Client: The target is serine acetyltransferase from Bacillota, an enzyme of cysteine biosynthesis. Its sequence, possibly a single domain, is: MATMIWSLNIALHSCDISPEAIIGKGFKIYHSVGIVIGNVRIGENLKIFQNVTIGSAVNNREKMIGDNVCLFSGCCVLNKIGDNVVVGANSVVLDEFPSNVTIAGIPAKIIKTKKAKLLNKAHIKKMGSLQQGM

The starting nanobody is: QVQLQESGGGLVQAGGSLRLSCAASGNIFRINVMGWYRQAPGKERELVAGINPNGASNYADSVKGRFTISRDNAKNTVYLQMNSLKPEDTAVYYCAVIAFVSRRNLRIYRYWGQGTQVTVSS

Predicted structure:
């Protein structure tokens, strides 16, 4: 509720969020310029960067974006994605994707699958690189 | 709704160039992604090039260095400059657009053009 009001105050200059959007707690906007969020349902702890577009090509009454999702700058999410998904910069998500993946490209494809908390060093290193380079 | 007007296809000799255009018009709030797909006989439709509002673009490996996508946001038009054309570039080329149709209850639609034939003779 408070997060939604904060986002709407920013919308005068930087983002356009549907008043019908349902966004869980912990929503963080790192750079609010050019953000567009349609009439969608989103889980908790969404993190988004500038120029991110979220919407559905299909009527959606269920959660379209899961929990703990990170949407890097310029990406466009037009279909369902699960929990713990990272969407790379400038990517276009046209297909549905499961939880625990990193996806990128135009159109987006899975480029990495995350495993449970027993992560090896290489996996952790790649996650760090996505934060830096995406 | 959104209407797409494609132009620029045709017959060209190998090594030649063509420029495709696609203008989107209609009841549009915002166009997010524009691009081109192609479909050769007996093959699946494949992405050729896409471009987002920031000008970031992506290309199929088979066309990198030869094709250039660009957009004119004021005209809602996408262009595909195709250079050094090869017979294997022969296909129907389809304009693809992702558009926002309503500001109040934001709706996102994906639109396809009718396609334009590109034929590259040897």
């Amino acid at each position: 509720m408070a997060t939604m009001i904060w986002s709407l105050n920013i919308a005068l200059h930087s983002c356009d969020i549907s008043p019908e959007a349902i966004i869980g707690k912990g929503f963080k906007i790192y750079h609010s310029v050019g953000i567009v969020i349609g009439n969608v349902r989103i889980g908790e702890n969404l993190k988004i960067f500038q120029n991110v577009t979220i919407g559905s090509a299909v009527n959606n009454r269920e959660k379209m974006i899961g929990d703990n999702v990170c949407l890097f700058s310029g990406c466009c999410v037009l279909n369902k994605i699960g929990d713990n998904v990272v969407v790379g910069a400038n990517s276009v998500v046209l297909d549905e994707f499961p939880s625990n993946v990193t996806i990128a490209g135009i159109p987006a494809k899975i480029i990495k699958t995350k495993k449970a908390k027993l992560l090896n060093k290489a996996h952790i290193k790649k996650m760090g690189s996505l934060q830096q380079g995406m | 709704q959104v209407q797409l007007q494609e132009s620029g296809g045709g017959l060209v000799q190998a090594g030649g160039s063509l420029r495709l255009s696609c203008a989107a018009s209609g009841n549009i709030f915002r166009i997010n992604v524009m691009g081109w797909y192609r479909q050769a006989p007996g093959k699946e439709r494949e992405l050729v090039a896409g471009i987002n509002p920031n000008g970031a673009s992506n290309y199929a490996d088979s066309v990198k260095g030869r094709f250039t996508i660009s957009r004119d946001n004021a005209k809602n038009t996408v262009y595909l400059q195709m250079n050094s054309l090869k017979p294997e570039d022969t296909a129907v080329y389809y304009c693809a657009v992702i558009a926002f149709v309503s500001r109040r209850n934001l709706r996102i639609y994906r639109y396809w053009g009718q396609g334009t034939q590109v034929t590259v003779s040897s």

Where does it sit?

Consultant: On a surface of strands and loops that includes the target's Val36, Cys76, Leu78, Asn90, Ile106 and Pro107. Numbering is sequential along each chain, with no antibody scheme. Every structure and every effect on binding here is a computational judgment, not a measurement.

Client: The first mutant has alanine in place of the binder's Ser57, glycine in place of Asn58 and aspartate in place of Arg110. Ser57 has no steady partner, Asn58 rests on the target's Ile106, and Arg110 grazes its Ala57 and Leu94. Would one anticipate weaker predicted binding than the start?

Consultant: Yes, predicted binding is far weaker. No reliable pose emerges, so contacts cannot explain why. The start remains the incumbent, our best design so far.

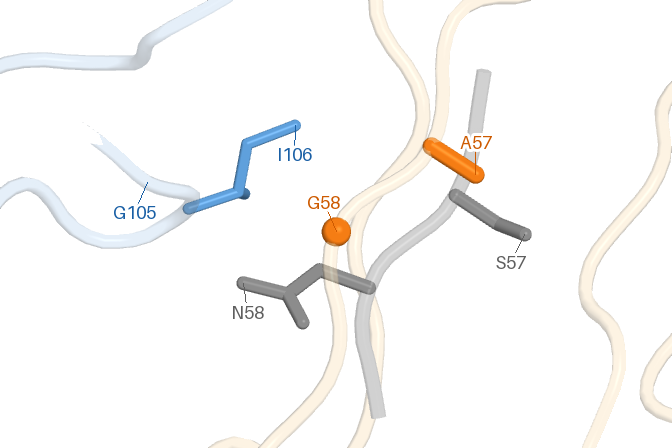
Glycine in place of Asn58 and alanine in place of Ser57 near target Gly105 and Ile106, with old side chains gray, new ones orange and target residues blue. Dashes in these pictures mark polar contacts in a single prediction; the text goes by what most predictions agree on, which may be fewer bonds.

Client: Quick sanity check on leucine in place of Arg104, asparagine in place of Ile108 and tyrosine in place of Arg110. Arg104 skims the target's Ser18 and Pro19, Ile108 lies against its Leu78, and Arg110 grazes its Ala57 and Leu94. Gain, loss, or wash?

Consultant: A large predicted loss. The binder's placement is uncertain, though a polar amide may be a poor partner for the target's greasy Leu78.

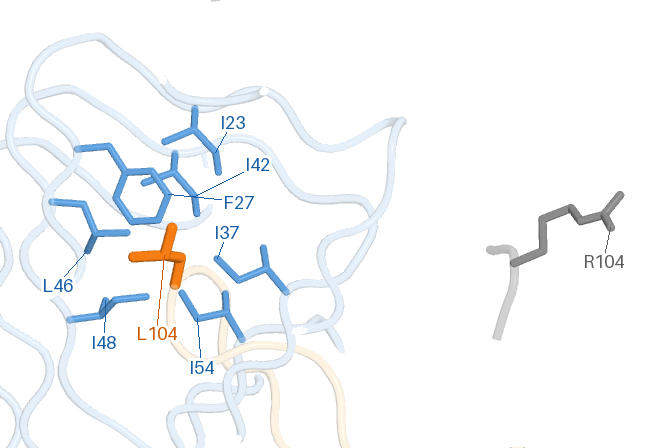
Leucine in place of Arg104, overlaid on the earlier pose, with target residues including Ile23, Phe27 and Ile37.

Client: Tighter or looser after tryptophan in place of Val33, leucine in place of Asn52 and glutamate in place of Asn58? Val33 touches the target's Val92, Asn52 hydrogen-bonds to its Asn90, and Asn58 meets its Ile106.

Consultant: Much looser, by prediction, with no dependable pose. Added bulk, a forfeited hydrogen bond or the new charge could each contribute.

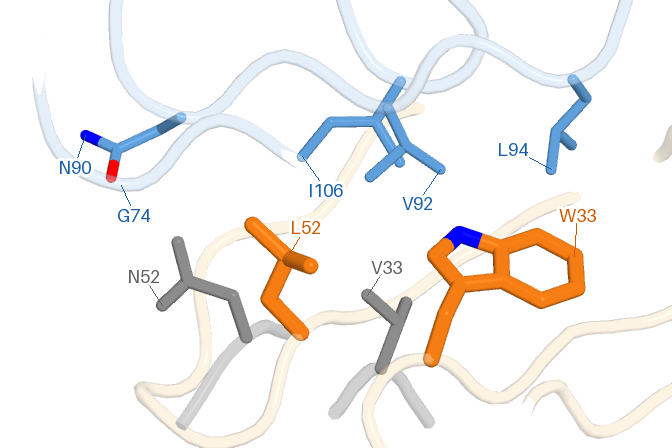
Leucine in place of Asn52 and tryptophan in place of Val33, near target Asn90, Val92 and Ile106.

Client: Should serine in place of Arg30, proline in place of Ala56 and lysine in place of Arg110 be avoided? Ala56 sits against the target's Asn90, while Arg30 brushes its Val36 and Arg110 its Ala57 and Leu94.

Consultant: As a set, yes; predicted binding drops. Without a trustworthy pose, the cause stays open.

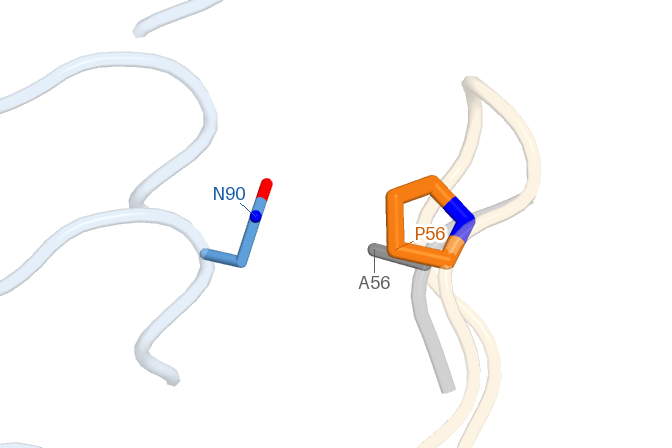
Proline in place of Ala56, overlaid on the earlier pose, beside target Asn90.

Client: Take aspartate in place of Asn54, asparagine in place of Arg104 and leucine in place of Ile108. Asn54 just reaches the target's Asn51, Gly74 and Asn90, Arg104 skims its Ser18 and Pro19, and Ile108 leans on its Leu78. A weaker or stronger partner?

Consultant: Far weaker, it appears from the prediction. The complex is too uncertain to offer an explanation.

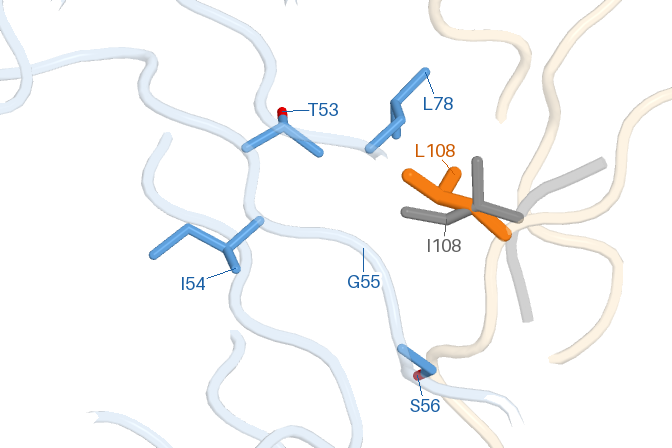
Leucine in place of Ile108, with target Gly55, Ser56 and Leu78.

Client: What do isoleucine in place of Gly50 and threonine in place of Asn105 do to binding? Gly50 hardly meets the target's Ile106, and Asn105 grazes its Glu20 and Asn39.

Consultant: They greatly strengthen predicted binding, and this mutant becomes the incumbent. Ile50 nestles against the target's Ile106, while Thr105 only brushes its Ser18 and Asn39. The pose shifts, bringing Arg30 onto target Val36, Pro53 onto target Cys76, and Asn54 into a hydrogen bond with target Asn90. Filling the space beside a hydrophobic residue plausibly helps, although neither substitution is tested alone.

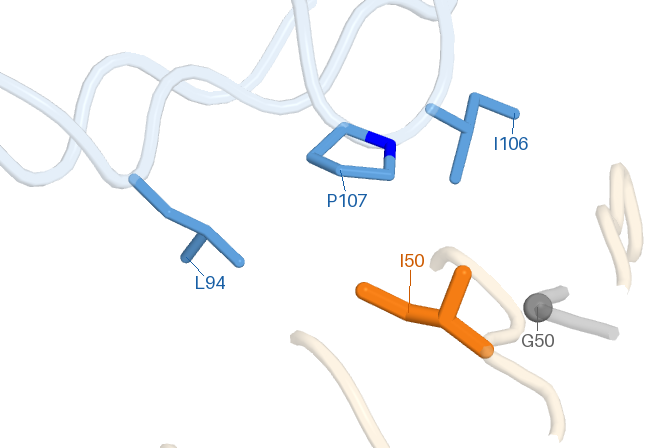
Isoleucine in place of Gly50, with target Leu94, Ile106 and Pro107.

Client: Next come tyrosine in place of Phe29, leucine in place of Arg30 and tryptophan in place of Leu106. Phe29 grazes the target's Asp16, Arg30 rests on its Val36, and Leu106 now covers its Asp16, Ile17 and Ser18. Would one anticipate poorer predicted binding than the incumbent?

Consultant: No; better binding is predicted, and all three carry forward. Tyr29 presses against target Asp16 and hydrogen-bonds to it, while Leu30 keeps target Val36. Trp106 retains leucine's partners and adds the target's Ile37, Gly38 and Asn39, with a backbone-to-backbone hydrogen bond to the last. The broad indole ring and the new hydroxyl may both help.

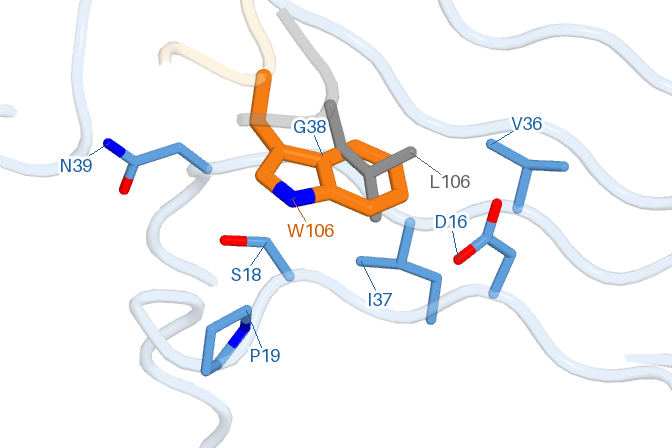
Tryptophan in place of Leu106, with target Asp16, Ser18 and Val36 through Asn39.

Client: Gain, loss, or wash for valine in place of Asn58 and histidine in place of Arg103? Asn58 touches the target's Ile106 and hydrogen-bonds to its backbone; Arg103 forms a salt bridge with target Asp16.

Consultant: A large computed loss. Val58 keeps the touch without the bond, and His103 scarcely reaches target Asp16. Tyr29 and Leu47 lose their packing against target Asp16 and Pro107, and Asn52 its bond to target Asn90. Removing two polar anchors may loosen the whole interface.

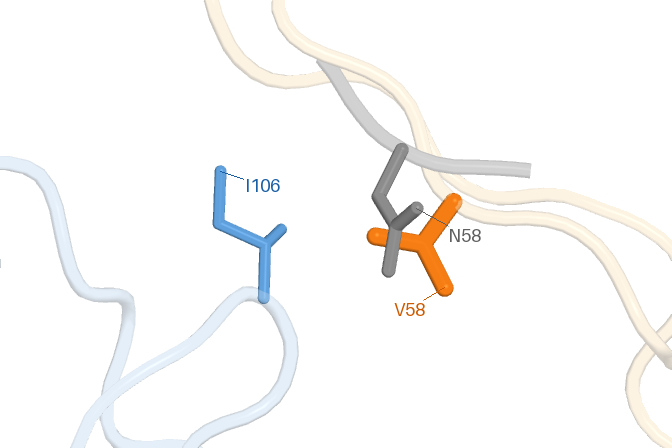
Valine in place of Asn58, beside target Ile106.

Client: Tighter or looser after isoleucine in place of Pro53, which lies on the target's Cys76, and tyrosine in place of Ser57, which skims its Ile106?

Consultant: Looser, as modelled. Ile53 finds no steady partner, and Tyr57 still only skims. Asn54 gains a bond to the backbone of target Gly74 and Phe100 reaches target Gly38, but Tyr29 and Asn32 stop packing against target Asp16 and Cys76. Proline's compact, rigid ring may suit this loop better.

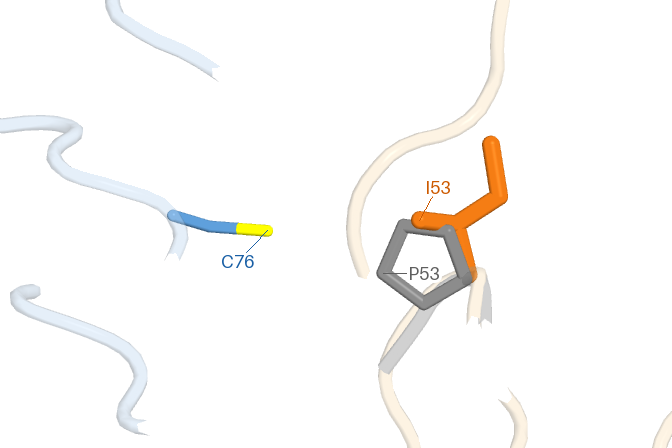
Isoleucine in place of Pro53, with target Cys76.

Client: Should arginine in place of Tyr29 and valine in place of Arg107 be avoided? Tyr29 touches and hydrogen-bonds to the target's Asp16; Arg107 brushes its loop from Ser56 to Asn59.

Consultant: Together, yes; binding is expected to drop. Val107 settles on target Ala57 and Val33 on target Leu78. Arg29 forms a salt bridge with target Asp16, but Arg103 loses its own, suggesting that two arginines compete for one carboxylate.

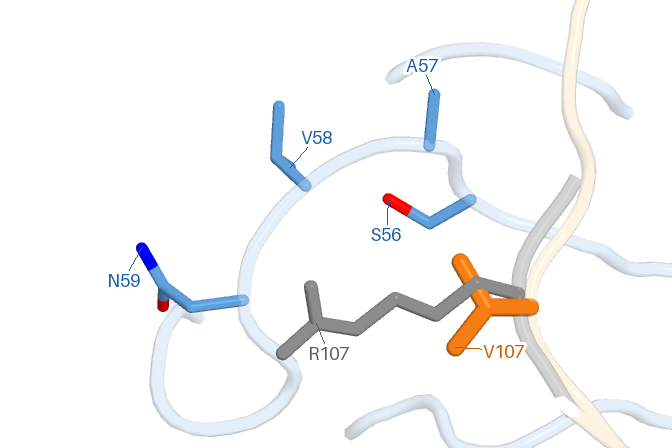
Valine in place of Arg107, with target Ser56 through Asn59.

Client: Is a mutant with leucine in place of Tyr29 and aspartate in place of Asn32 a weaker or stronger partner? Tyr29 bonds to the target's Asp16, while Asn32 hydrogen-bonds to its Thr53 and touches its Cys76 and Leu78.

Consultant: Apparently neither; predicted binding is comparable, so the incumbent stays. Leu29 has no stable contact, and Asp32 keeps the packing but not the bond. Neither hydrogen bond seems essential.

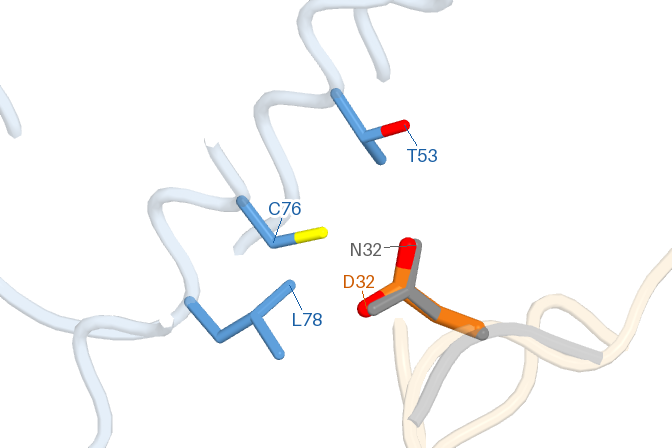
Aspartate in place of Asn32, with target Thr53, Cys76 and Leu78.

Client: What do glycine in place of Ile50 and leucine in place of Trp106 do? Ile50 meets the target's Ile106, and Trp106 spans its Asp16 to Ser18 and Ile37 to Asn39.

Consultant: They sharply weaken predicted binding. Gly50 hardly reaches its partner, and Leu106 rests only on target Val36 and Gly38. Thr105 picks up the backbone bond to target Asn39, but Tyr29 loses its packing against target Asp16, as do Leu30 and Phe100 against target Val36. The smaller side chains probably leave too much surface uncovered.

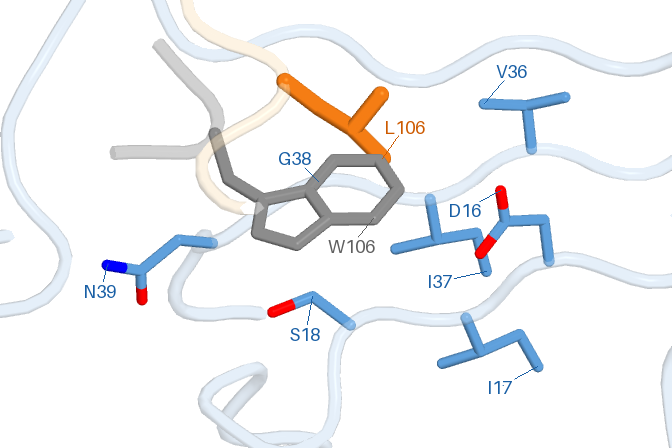
Leucine in place of Trp106, with target Asp16 through Ser18 and Val36 through Asn39.

Client: Would one anticipate weaker predicted binding with proline in place of Ala56 and lysine in place of Asn58? Ala56 adjoins the target's Asn90, and Asn58 touches and bonds to its Ile106.

Consultant: Yes, binding is predicted to be much weaker. Both new residues keep the packing, and Asn52 gains a bond to the backbone of target Gly74, but Lys58 lacks asparagine's hydrogen bond. That loss may matter, as may proline's constraint on the loop.

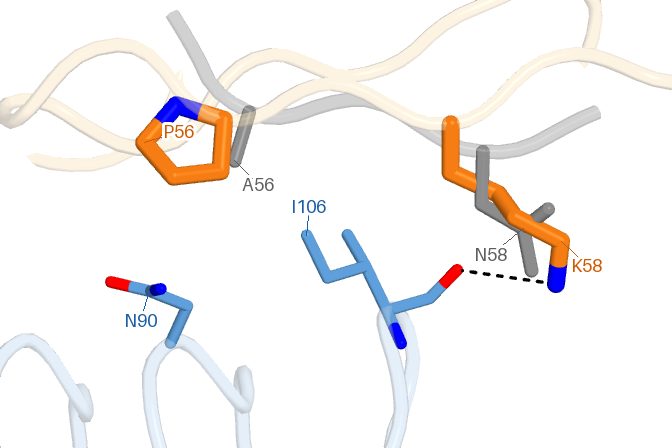
Lysine in place of Asn58 and proline in place of Ala56, with target Asn90 and Ile106.

Client: Quick check on arginine in place of Leu30, tyrosine in place of Asn58 and leucine in place of Trp106. The old residues hold, respectively, the target's Val36, its Ile106, and its stretches around Ile17 and Gly38. Gain, loss, or wash?

Consultant: A heavy predicted loss. Arg30 keeps target Val36, and Tyr58 adds target Pro107 but gives up the hydrogen bond. Leu106 retains the backbone bond to target Asn39 while covering less, and Asn32 leaves target Cys76. The changes at binder positions 58 and 106 are the likelier causes.

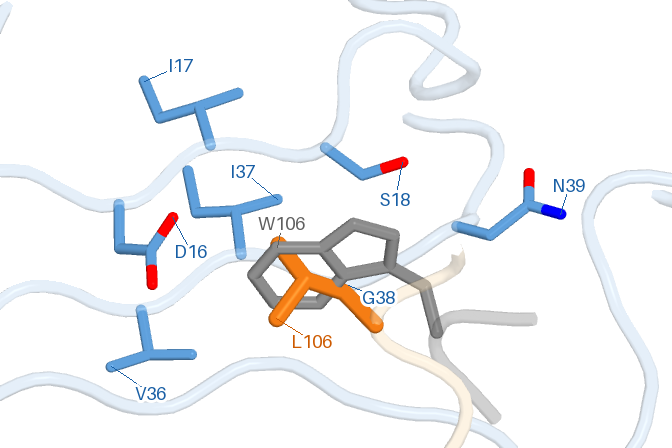
Leucine in place of Trp106, with target residues including Asp16, Ser18, Gly38 and Asn39.

Client: Tighter or looser after glycine in place of Ile50 and leucine in place of both Trp106 and Ile108? Ile50 contacts the target's Ile106 and Trp106 those same two stretches. Ile108 lies along the target's Gly55, Ser56, Ala57 and Leu78, bonding backbone to backbone with Ser56.

Consultant: Far looser, by computation. Gly50 makes only glancing contact, Leu106 keeps just target Asp16 and Ser18, and Leu108 just target Gly55 and Leu78. Both backbone bonds vanish, so the damage is probably shared.

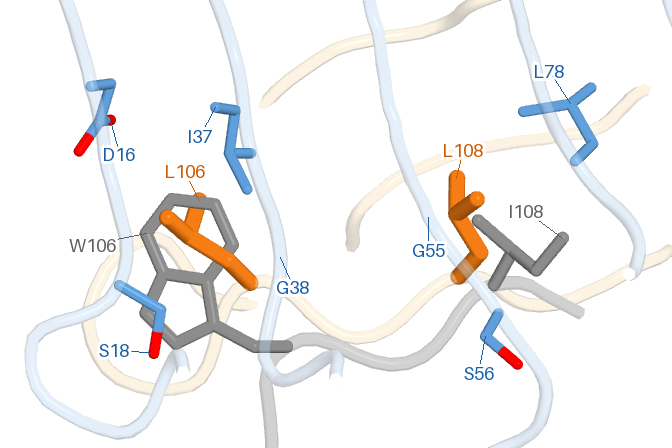
Leucine in place of Trp106 and Ile108, with target Asp16, Ser18, Gly55 and Leu78.

Client: Should isoleucine in place of Asn32 and leucine in place of Ile50 be avoided? Asn32 bonds to the target's Thr53 and touches its Cys76 and Leu78; Ile50 rests on its Ile106.

Consultant: No, they boost predicted binding, making this the incumbent. Ile32 fits against all three of asparagine's partners, and Leu50 reaches both target Ile106 and Pro107. Phe100 trades target Thr53 for Gly38, and Tyr29 keeps only its hydrogen bond to target Asp16. Hydrocarbon seems to suit these largely nonpolar patches, though the credit cannot be divided.

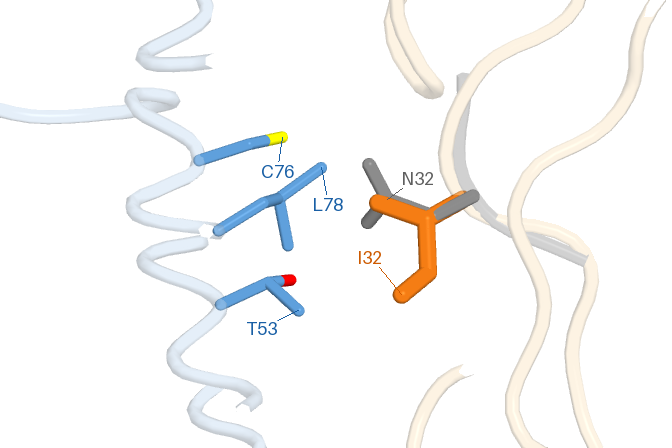
Isoleucine in place of Asn32, with target Thr53, Cys76 and Leu78.

Client: Consider phenylalanine in place of Tyr29, glycine in place of Leu50 and leucine in place of Trp106. Tyr29 bonds to the target's Asp16, Leu50 covers its Ile106 and Pro107, and Trp106 its Asp16, Ser18 and Val36 through Asn39. A weaker or stronger partner?

Consultant: Much weaker, the prediction suggests. Phe29 has no lasting contact, Gly50 grazes target Ile106, and Leu106 holds only target Gly38. Phe100 returns from target Gly38 to Thr53. Lost coverage of two separate patches is the likely reason.

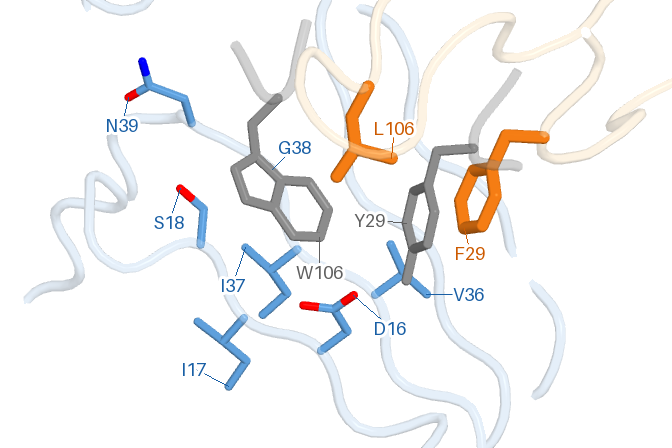
Leucine in place of Trp106 and phenylalanine in place of Tyr29, with target Asp16, Gly38 and Asn39.

Client: Which design comes out best overall?

Consultant: The one carrying Tyr29, Leu30, Ile32, Leu50, Thr105 and Trp106. It has a confidently modelled interface and is predicted to bind far better than the start: QVQLQESGGGLVQAGGSLRLSCAASGNIYLIIVMGWYRQAPGKERELVALINPNGASNYADSVKGRFTISRDNAKNTVYLQMNSLKPEDTAVYYCAVIAFVSRRTWRIYRYWGQGTQVTVSS

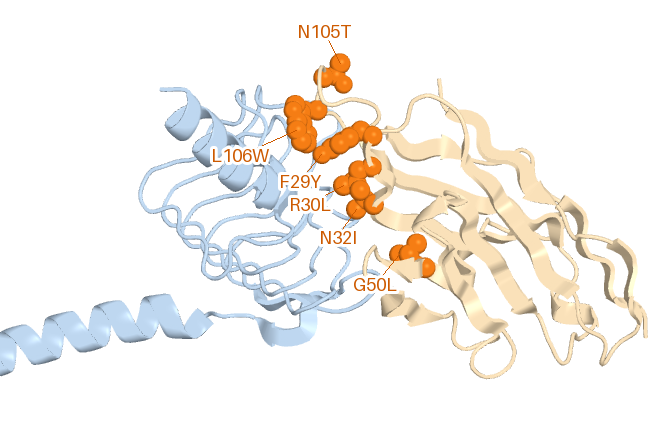
The final complex, with the target pale blue, the binder pale orange and side chains that differ from the start as orange spheres.

Client: So what does this target want from a binder?

Consultant: The predictions favor broad nonpolar coverage. That means tryptophan at binder position 106 across the target's Asp16, Ser18 and Val36 through Asn39, and leucine or isoleucine at 50 against its Ile106. The best design also sets Leu30 on target Val36, Ile32 on target Cys76 and Leu78, and Ile108 along target Gly55 to Ala57 and Leu78.

Among polar contacts, they favor keeping the binder's Asn58 bonded to the backbone of target Ile106, and its Arg103 paired with target Asp16; the bond from its Tyr29 looks dispensable. They disfavor mutants that shrink binder positions 50 and 106, replace Asn58, Pro53 or Ile108, put proline at 56, or set a rival arginine at 29. Because every mutant combines substitutions, each single-position preference remains an inference.